User: The target is a STAS/SEC14 domain-containing protein from Bacillaceae.

Target sequence: MYQTRILEHQDIIDRLVSEIANSVFEEHPGLVELYGEKGRSQAMADLQKHFHFLQTAFRMQAPEIFTDHVKWLYNVLSSRRIDIRYVITGLSEMKKRVGQLPPVKESFYCSCISEAIHWLSESCPS

Starting binder: DEVKEILKEAEGIQDSTLANILAFIRSIGGDGGGDEDQEEAERFVRRDSAKFSKKLEERIKKKAQ

The two are predicted to dock like this:
């Protein structure tokens, strides 16, 4: 069955995800050397998933749905000693760009993303 | 009905995320450790994903009330 996970504003979000991924790899050029095209593809997939869980959290008015997902992702990456700074950078770049969404979503998404960045900043070594 | 659809979509997204992460971990795992370390890492990822999925279901159902 050919089924979609319909993400509202998909055309805007596709563009944002591409822009965010470019910025992440510009800020972390070592990731290009380390993971190459697989790393970029994975980063773009992760960003799409972030927007999907933000939408779920918004529909349910439950910010913790998004932050729980980010915590899960952190646990997985750190267990494999993967540098999680690209996740933090990706969230920061998302926060800068959610202003292109309708204002009610922008406000909710920004709040969720800020909480996730805060949790990651307190949980990361260094 | 809407809540059930939201839950089904969210569970599908997490299943897709888990599959993508496991594939990525496998693609880079040859640099970091042996087969036993890789198997342990994947077991952890699956177990932790199940915990998150259960929490996700609980939060959605609670908010629907």
């Amino acid at each position: 069955m050919y089924q979609t996970r319909i993400l509202e504003h998909q055309d805007i979000i596709d563009r944002l995800v591409s822009e965010i991924a470019n910025s992440v790899f510009e800020e972390h050029p070592g990731l290009v050397e380390l993971y190459g095209e697989k790393g970029r593809s994975q980063a773009m997939a992760d960003l799409q998933k972030h927007f999907h869980f933000l939408q779920t959290a918004f529909r349910m008015q439950a910010p913790e749905i998004f932050t729980d997902h980010v915590k899960w992702l952190y646990n997985v990456l750190s267990s494999r000693r993967i540098d999680i700074r690209y996740v933090i950078t990706g969230l920061s770049e998302m926060k800068k760009r959610v202003g292109q969404l309708p204002p009610v979503k922008e406000s909710f998404y920004c709040s969720c993303i800020s909480e996730a960045i805060h949790w990651l900043s307190e949980s990361c070594p260094s | 009905d809407e809540v059930k659809e939201i839950l089904k979509e969210a569970e599908g997204i997490q299943d897709s995320t888990l599959a993508n992460i496991l594939a990525f971990i496998r693609s880079i795992g040859g640099d970091g450790g042996g087969d036993e370390d890789q198997e342990e890492a994947e077991r952890f990822v699956r177990r932790d994903s199940a915990k998150f999925s259960k929490k996700l279901e609980e939060r959605i159902k609670k908010k629907a009330q």

Advisor: All structures and outcomes here come from computational prediction, with no binding measured.

User: In the binder's first helix, Ile13 packs on target Lys49, His52 and Phe53. Is complex formation favoured or disfavoured by I13A?

Advisor: Favoured, in the prediction, so I13A is carried forward. Alanine reaches the same residues. Binder Glu9 gains a backbone hydrogen bond with target His52, while binder Thr17 leaves target Lys49. The smaller side chain may let the helix settle more comfortably.

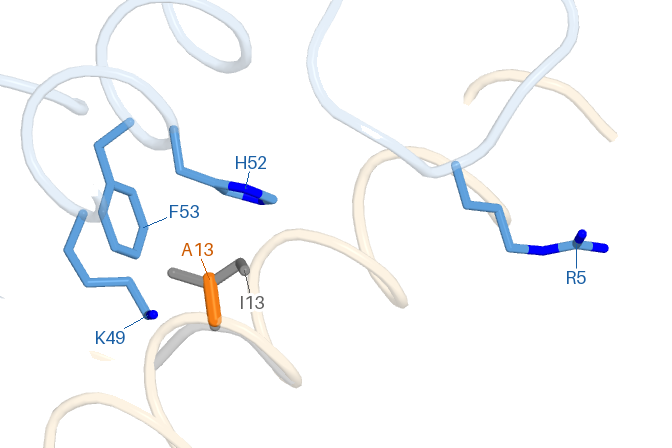
I13A beside target Lys49, His52 and Phe53, with the old side chain gray, the new one orange and target residues blue. These views use one predicted model apiece and draw its polar contacts as dashes; some don't hold up in repeat predictions, and the text doesn't count them.

User: Binder Ser27 touches target Lys38, and Asp48, in the second helix, touches target Trp72. Could S27F with D48Q cost the binder some grip?

Advisor: No, the predicted grip tightens, and both are kept. Phe27 packs on target Tyr35 as well as Lys38, and Gln48 makes a backbone hydrogen bond with target Trp72. Either the added aromatic surface or the longer, neutral amide could be responsible.

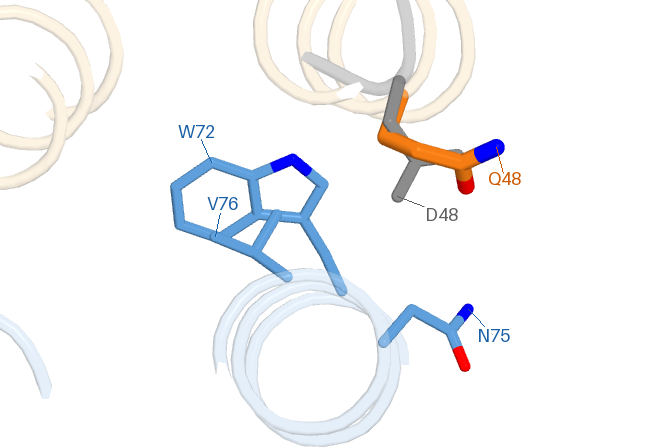
D48Q with target Trp72, Asn75 and Val76.

User: Binder Gly12 has no steady target contact, and Ser49 rests on target Trp72. Would G12A with S49T tighten or loosen the grip?

Advisor: Loosen it, by prediction, so neither is kept. Ala12 makes no steady contact, and Thr49 hydrogen-bonds to target Trp72. Binder Thr17 and Ile21 gain packing, but Ala13 loses target Phe53 and Gln14 loses its hydrogen bond to target His69. Threonine's branch may shift how the binder sits.

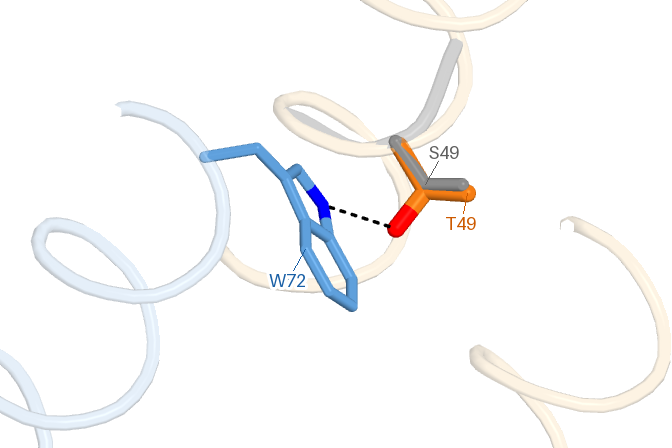
S49T beside target Trp72.

User: Binder Thr17 packs on target Trp72, while Leu18 has no steady contact. Will the target be bound less tightly after T17A with L18E?

Advisor: No, more tightly in the model, and both join the best design so far. Ala17 packs on target Lys49 and Trp72, which Glu18 only grazes. Binder Ile21 gains target Val76 and Leu77, and Gln48 hydrogen-bonds to target Asn75, though Ser49 loses packing on Trp72. A small, helix-friendly alanine may allow a closer fit, but glutamate could also help by replacing an exposed hydrophobic side chain.

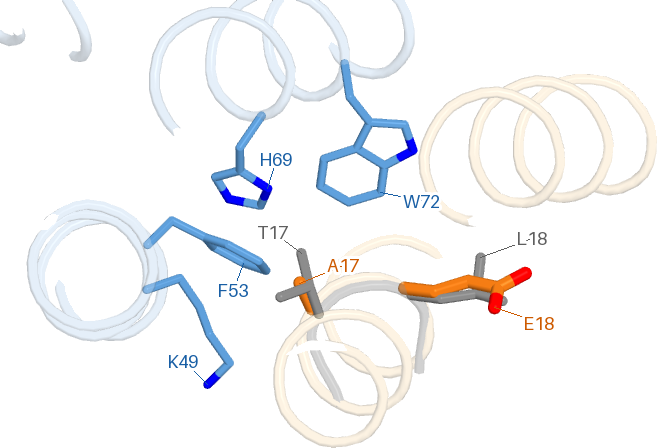
T17A and L18E with target Lys49, Phe53, His69 and Trp72.

User: Binder Ile25 lies against target Arg80. Does I25F make the association less stable?

Advisor: No, predicted stability is about the same, and Ile25 stays. Phenylalanine packs on the same arginine, as binder Ile28 now does too. Either hydrophobic side chain seems adequate here.

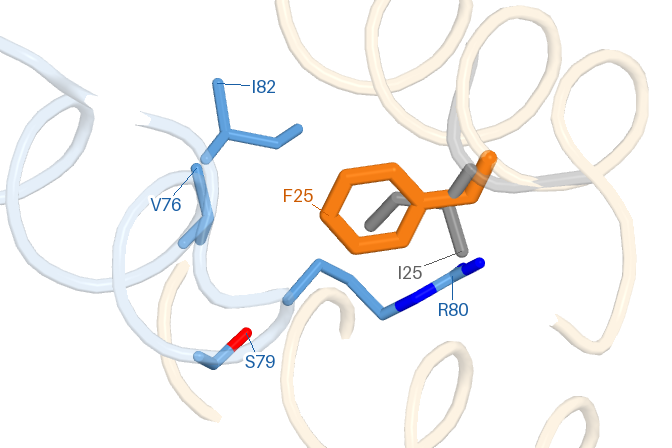
I25F near target Val76, Ser79, Arg80 and Ile82.

User: Binder Ile21 packs on target Trp72, Val76 and Leu77, and binder Leu56 on target Phe53 and Ile65. Is complex formation favoured or disfavoured by I21T with L56F?

Advisor: Strongly disfavoured in the prediction, and both are dropped. Thr21 hydrogen-bonds to target Gln42 but retains only Val76 from its hydrophobic patch. Phe56 trades target Phe53 for Thr56, and binder Arg59 loses target Ile65. Both the new polarity and the added bulk could contribute.

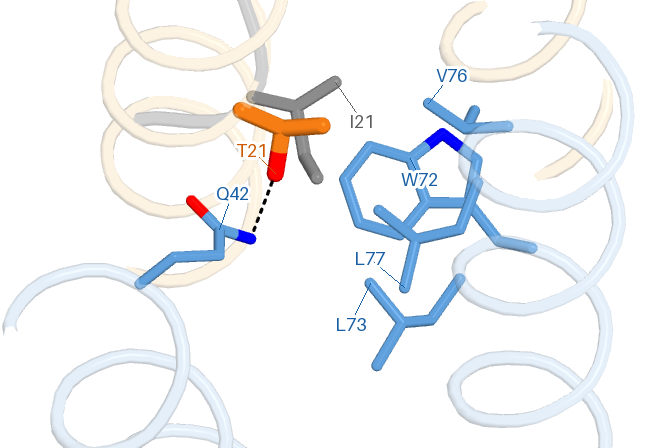
I21T among target Gln42, Trp72, Val76 and Leu77.

User: Binder Phe52 touches target Phe53, Asp68, His69 and Trp72, near where binder Leu56 meets target Phe53 and Ile65. Could F52V with L56F cost some grip?

Advisor: Yes, the modelled grip loosens, so neither stays. Val52 reaches only target Trp72, while Phe56 keeps leucine's partners. The start of the first helix gains packing on target Thr56 and Met60, but binder Ile21, Arg59 and Ile60 lose contacts. Moving the ring along the helix may disturb the fit.

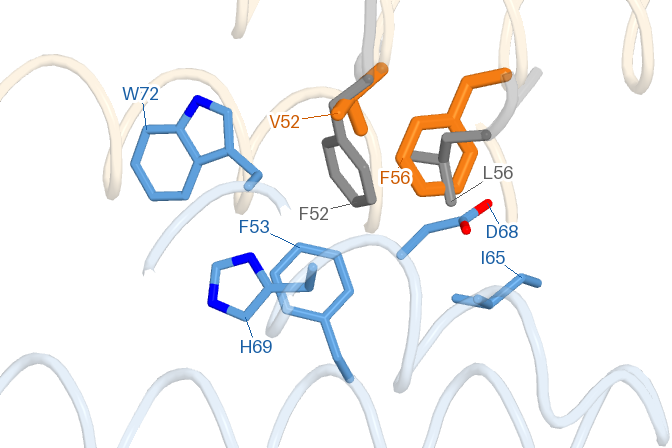
F52V and L56F with target Phe53, Ile65, Asp68, His69 and Trp72.

User: Binder Ala17 sits against target Lys49 and Trp72, and Ile21 against target Trp72, Val76 and Leu77. Would A17K with I21N tighten or loosen the grip?

Advisor: Loosen it greatly, the model predicts, and both are discarded. Lys17 adds packing on target Phe53 and a hydrogen bond to His69. Asn21 keeps only Trp72, and binder Gln48 loses target Val76. Likely costs are a positive charge crowded beside target Lys49 and a polar amide on a hydrophobic patch.

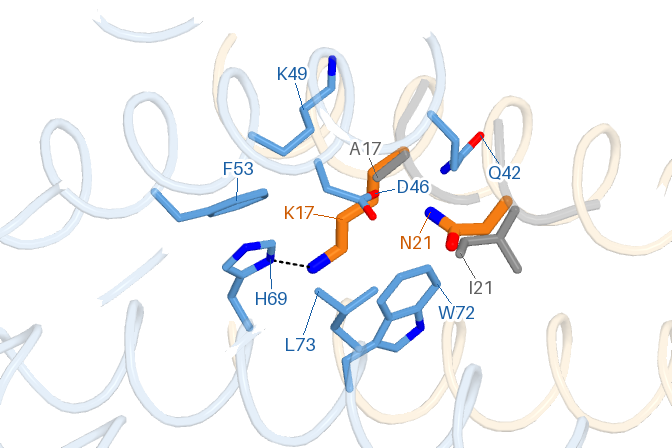
A17K and I21N with target Lys49, Phe53, His69 and Trp72.

User: Binder Asn20 only brushes target Gln42, Ala45 and Lys49. Will the target be bound less tightly after N20D?

Advisor: No, about equally tightly by prediction, so Asn20 remains. Aspartate forms a salt bridge with target Lys49, but the attraction may only repay the cost of taking water away from the charges.

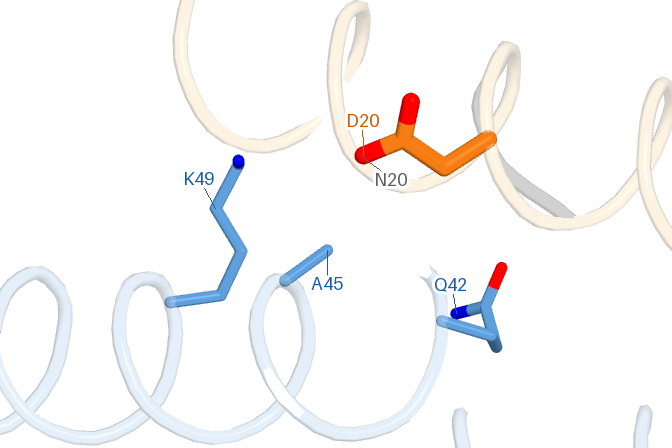
N20D near target Gln42, Ala45 and Lys49.

User: Binder Leu56 packs on target Phe53 and Ile65. Does L56F alone make the association less stable?

Advisor: Yes, it is computed to be less stable, and leucine stays. The ring touches target Thr56 and Ile65 but leaves Phe53, and binder Arg59 loses target Ile65. Leucine's size and shape apparently suit this site better. L56F could thus explain the loss alongside F52V, while the larger loss alongside I21T suggests that threonine adds its own penalty.

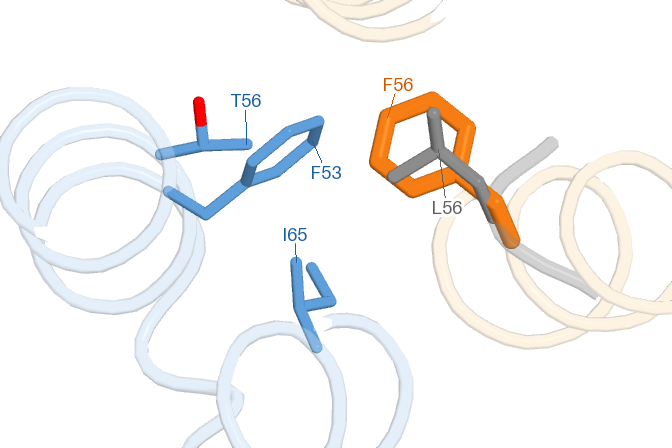
L56F with target Phe53, Thr56 and Ile65.

User: Binder Gly30 has no steady contact, while Phe52 packs on target Phe53, Asp68, His69 and Trp72. Is complex formation favoured or disfavoured by G30E with F52Q?

Advisor: Neither; predicted formation is essentially unaffected, and the pair is left out. Glu30 stays clear of the target, and Gln52 keeps target Asp68 and Trp72. Binder Gln38 gains a hydrogen bond to target Arg80 as Gln48 loses its bond to target Asn75. The ring appears more dispensable than its contacts suggest.

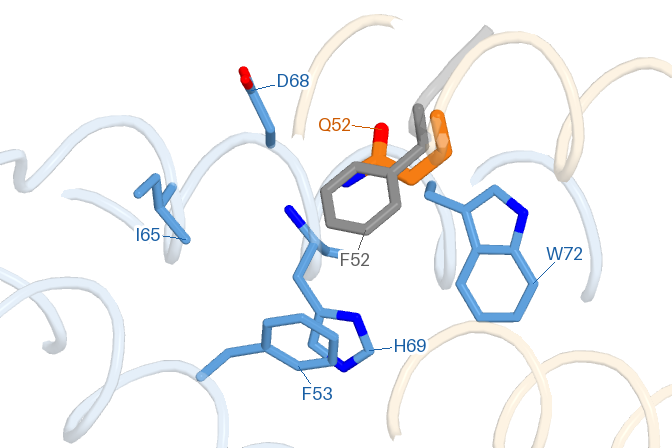
F52Q with target Phe53, Asp68, His69 and Trp72.

User: Binder Gly12 lacks a steady partner, and Ile21 covers target Trp72, Val76 and Leu77. Could G12A with I21V cost some grip?

Advisor: No, the predicted grip stays about as before, and neither is adopted. Ala12 again makes no steady contact. Val21 keeps target Trp72 and Val76, and binder Asn20 now packs on target Ala45. Valine probably succeeds in covering enough of the patch because it remains hydrophobic. Tolerance of G12A here also points to S49T as the likelier cause of that earlier pair's loss.

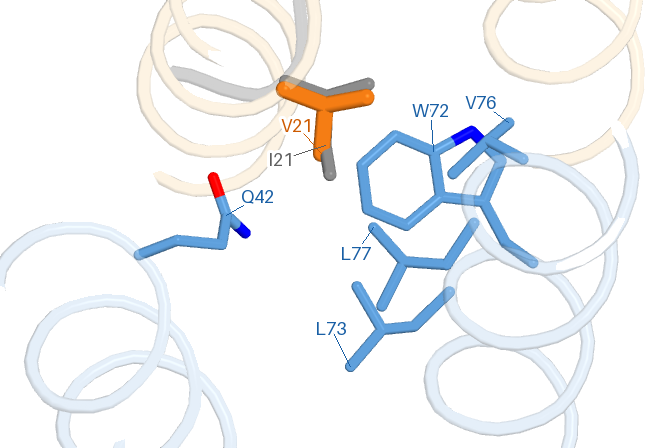
I21V among target Trp72, Val76 and Leu77.

User: Binder Ile6 packs on target Arg59 and Met60, and Glu18 grazes target Trp72. Would I6K with E18Y tighten or loosen the grip?

Advisor: Loosen it sharply in the prediction, so both are dropped. Lys6 keeps only target Met60, and Tyr18 still hardly meets Trp72. Replacing hydrophobic packing with a positive charge near target Arg59 is a plausible cause, though losing Glu18 may matter too.

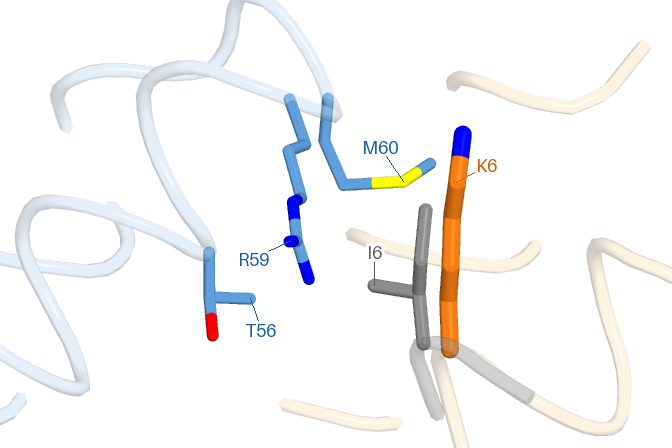
I6K beside target Thr56, Arg59 and Met60.

User: Binder Asn20 brushes target Gln42, Ala45 and Lys49, and Phe52 contacts target Phe53, Asp68, His69 and Trp72. Will the target be bound less tightly after N20D with F52Q?

Advisor: No, about as tightly in the model, and the best design so far stands. Asp20 pairs with target Lys49, Gln52 keeps target Asp68 and Trp72, and binder Gln48 loses its bond to target Asn75. Since N20D alone changes little, glutamine again seems an adequate replacement for the ring.

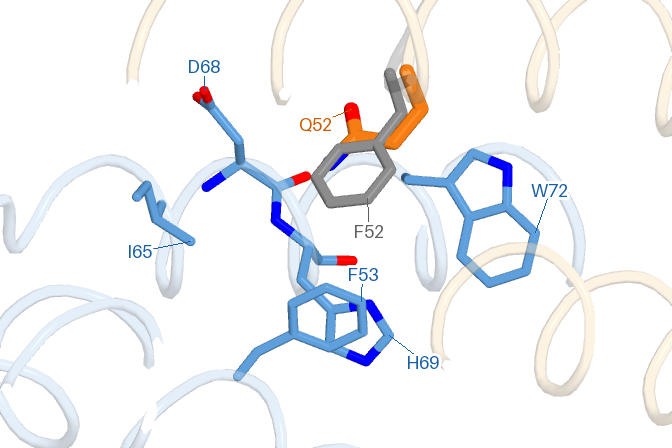
F52Q near target Phe53, Asp68, His69 and Trp72.

User: Binder Lys63 hydrogen-bonds to the backbone of target Gln61 and touches Ala62, while Asn20 skims target Gln42, Ala45 and Lys49. Does N20D with K63A make the association less stable?

Advisor: No, computed stability hardly changes, and neither is kept. Asp20 packs on target Ala45 and pairs with Lys49, while Ala63 touches target Met60. The lysine's bond to the target loop, at the end of the binder's helix, probably contributes little.

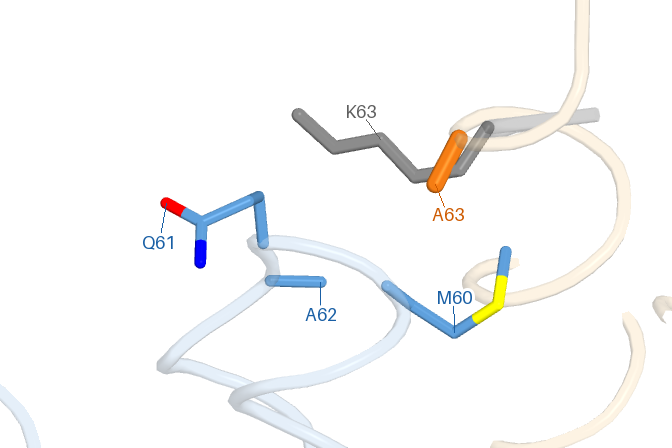
K63A near target Met60, Gln61 and Ala62.

User: Binder Phe44 rests on target Ser79, and Leu56 on target Phe53 and Ile65. Is complex formation favoured or disfavoured by F44D with L56K?

Advisor: Heavily disfavoured, by prediction, so both are discarded. Asp44 scarcely reaches target Ser79, and Lys56 trades target Ile65 for His69. Binder Gln48 loses target Asn75 and Val76, and Ser49 loses its hydrogen bond to target Trp72. Charges in place of hydrophobic side chains probably unsettle the second helix, though their shares cannot be separated.

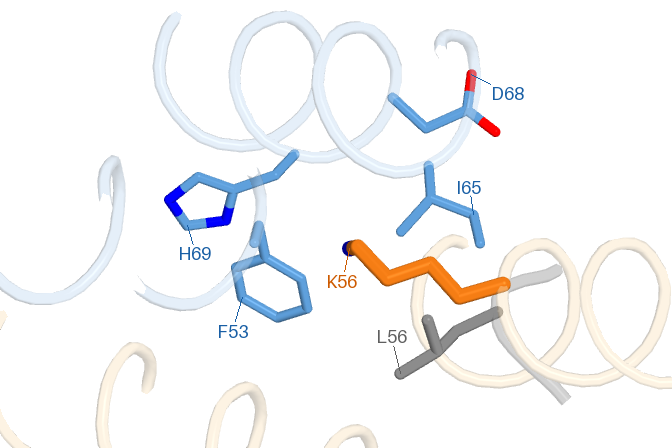
L56K with target Phe53, Ile65, Asp68 and His69.

User: Binder Ala17 packs on target Lys49 and Trp72, and Glu18 just reaches Trp72. Could A17E with E18D cost some grip?

Advisor: Yes, the predicted grip loosens greatly, and neither stays. Glu17 hydrogen-bonds to target His69 but approaches the like charge of target Asp46. Asp18 remains marginal, and binder Ile21 loses target Leu77. Both long, charged replacements for Ala17 accompany large losses, suggesting a cramped site, although aspartate's poor helix propensity could contribute here.

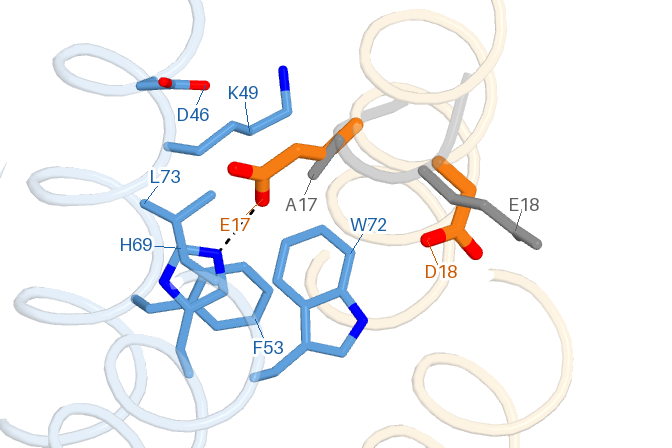
A17E and E18D with target Asp46, Lys49, His69 and Trp72.

User: Binder Ala10 lightly touches target His52, Phe53 and Thr56. Binder Arg59 packs on target Glu64 and Ile65 and forms salt bridges with Glu64 and Asp68. Would A10L with R59N tighten or loosen the grip?

Advisor: Loosen it, in the prediction, so both are dropped. Leu10 packs on target Phe53 and Thr56. Asn59 touches target Glu64 and hydrogen-bonds to Asp68, which binder Lys55 now pairs with. Binder Ala13 and Ile60 lose packing. The missing arginine salt bridges, crowding by leucine, or both may be responsible.

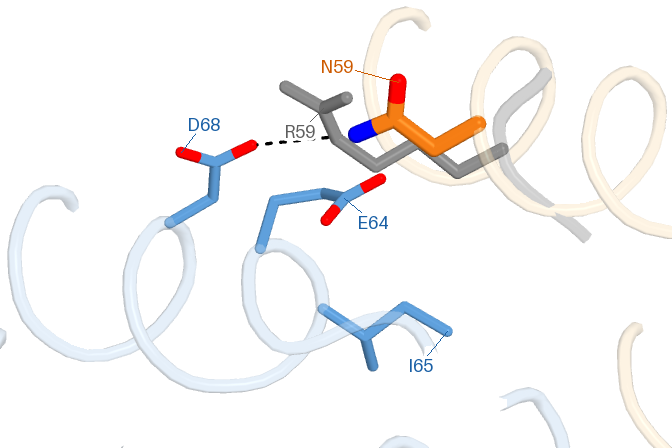
R59N with target Glu64, Ile65 and Asp68.

User: Which design is best overall, and what does this target want from a binder?

Advisor: The best carries I13A, T17A, L18E, S27F and D48Q. It is predicted to bind far better than the starting design, with a confidently modelled interface.

Final binder: DEVKEILKEAEGAQDSAEANILAFIRFIGGDGGGDEDQEEAERFVRRQSAKFSKKLEERIKKKAQ

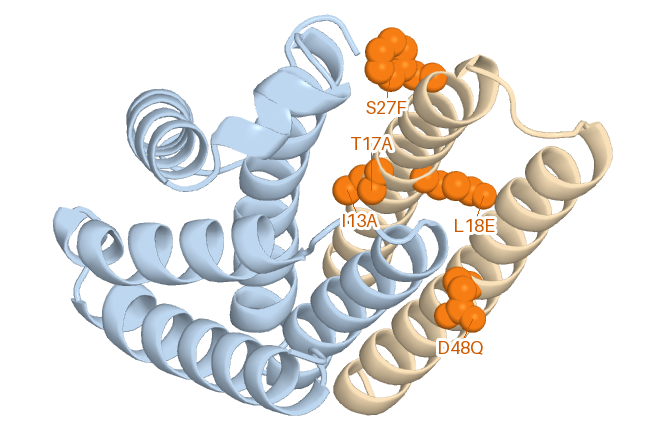
The whole final complex, with the target pale blue, the binder pale orange and side chains that differ from the start as orange spheres.

The predictions favour small side chains at binder positions 13 and 17, facing target Lys49, His52, Phe53 and Trp72. They favour hydrophobic packing around these: Ile6 on target Met60, isoleucine or valine at 21 on target Trp72 and Val76, and Leu56 on target Phe53 and Ile65. Binder Phe24, never varied, joins Phe27 and Ile28 around target Tyr35.

Along the second helix, the favoured design has Phe44 on target Ser79, Gln48 bonding to target Asn75, Ser49 bonding to target Trp72, and Arg59 pairing with target Glu64 and Asp68. Binder positions 20, 25, 52 and 63 appear more forgiving.

The predictions argue against phenylalanine at binder position 56 and, less directly because the substitutions come in pairs, against long charged residues at 17, polar ones at 21, and charges at 6, 44 or 56. An added hydrogen bond or salt bridge is not enough by itself: the predictions favour close fit with the hydrophobic packing intact.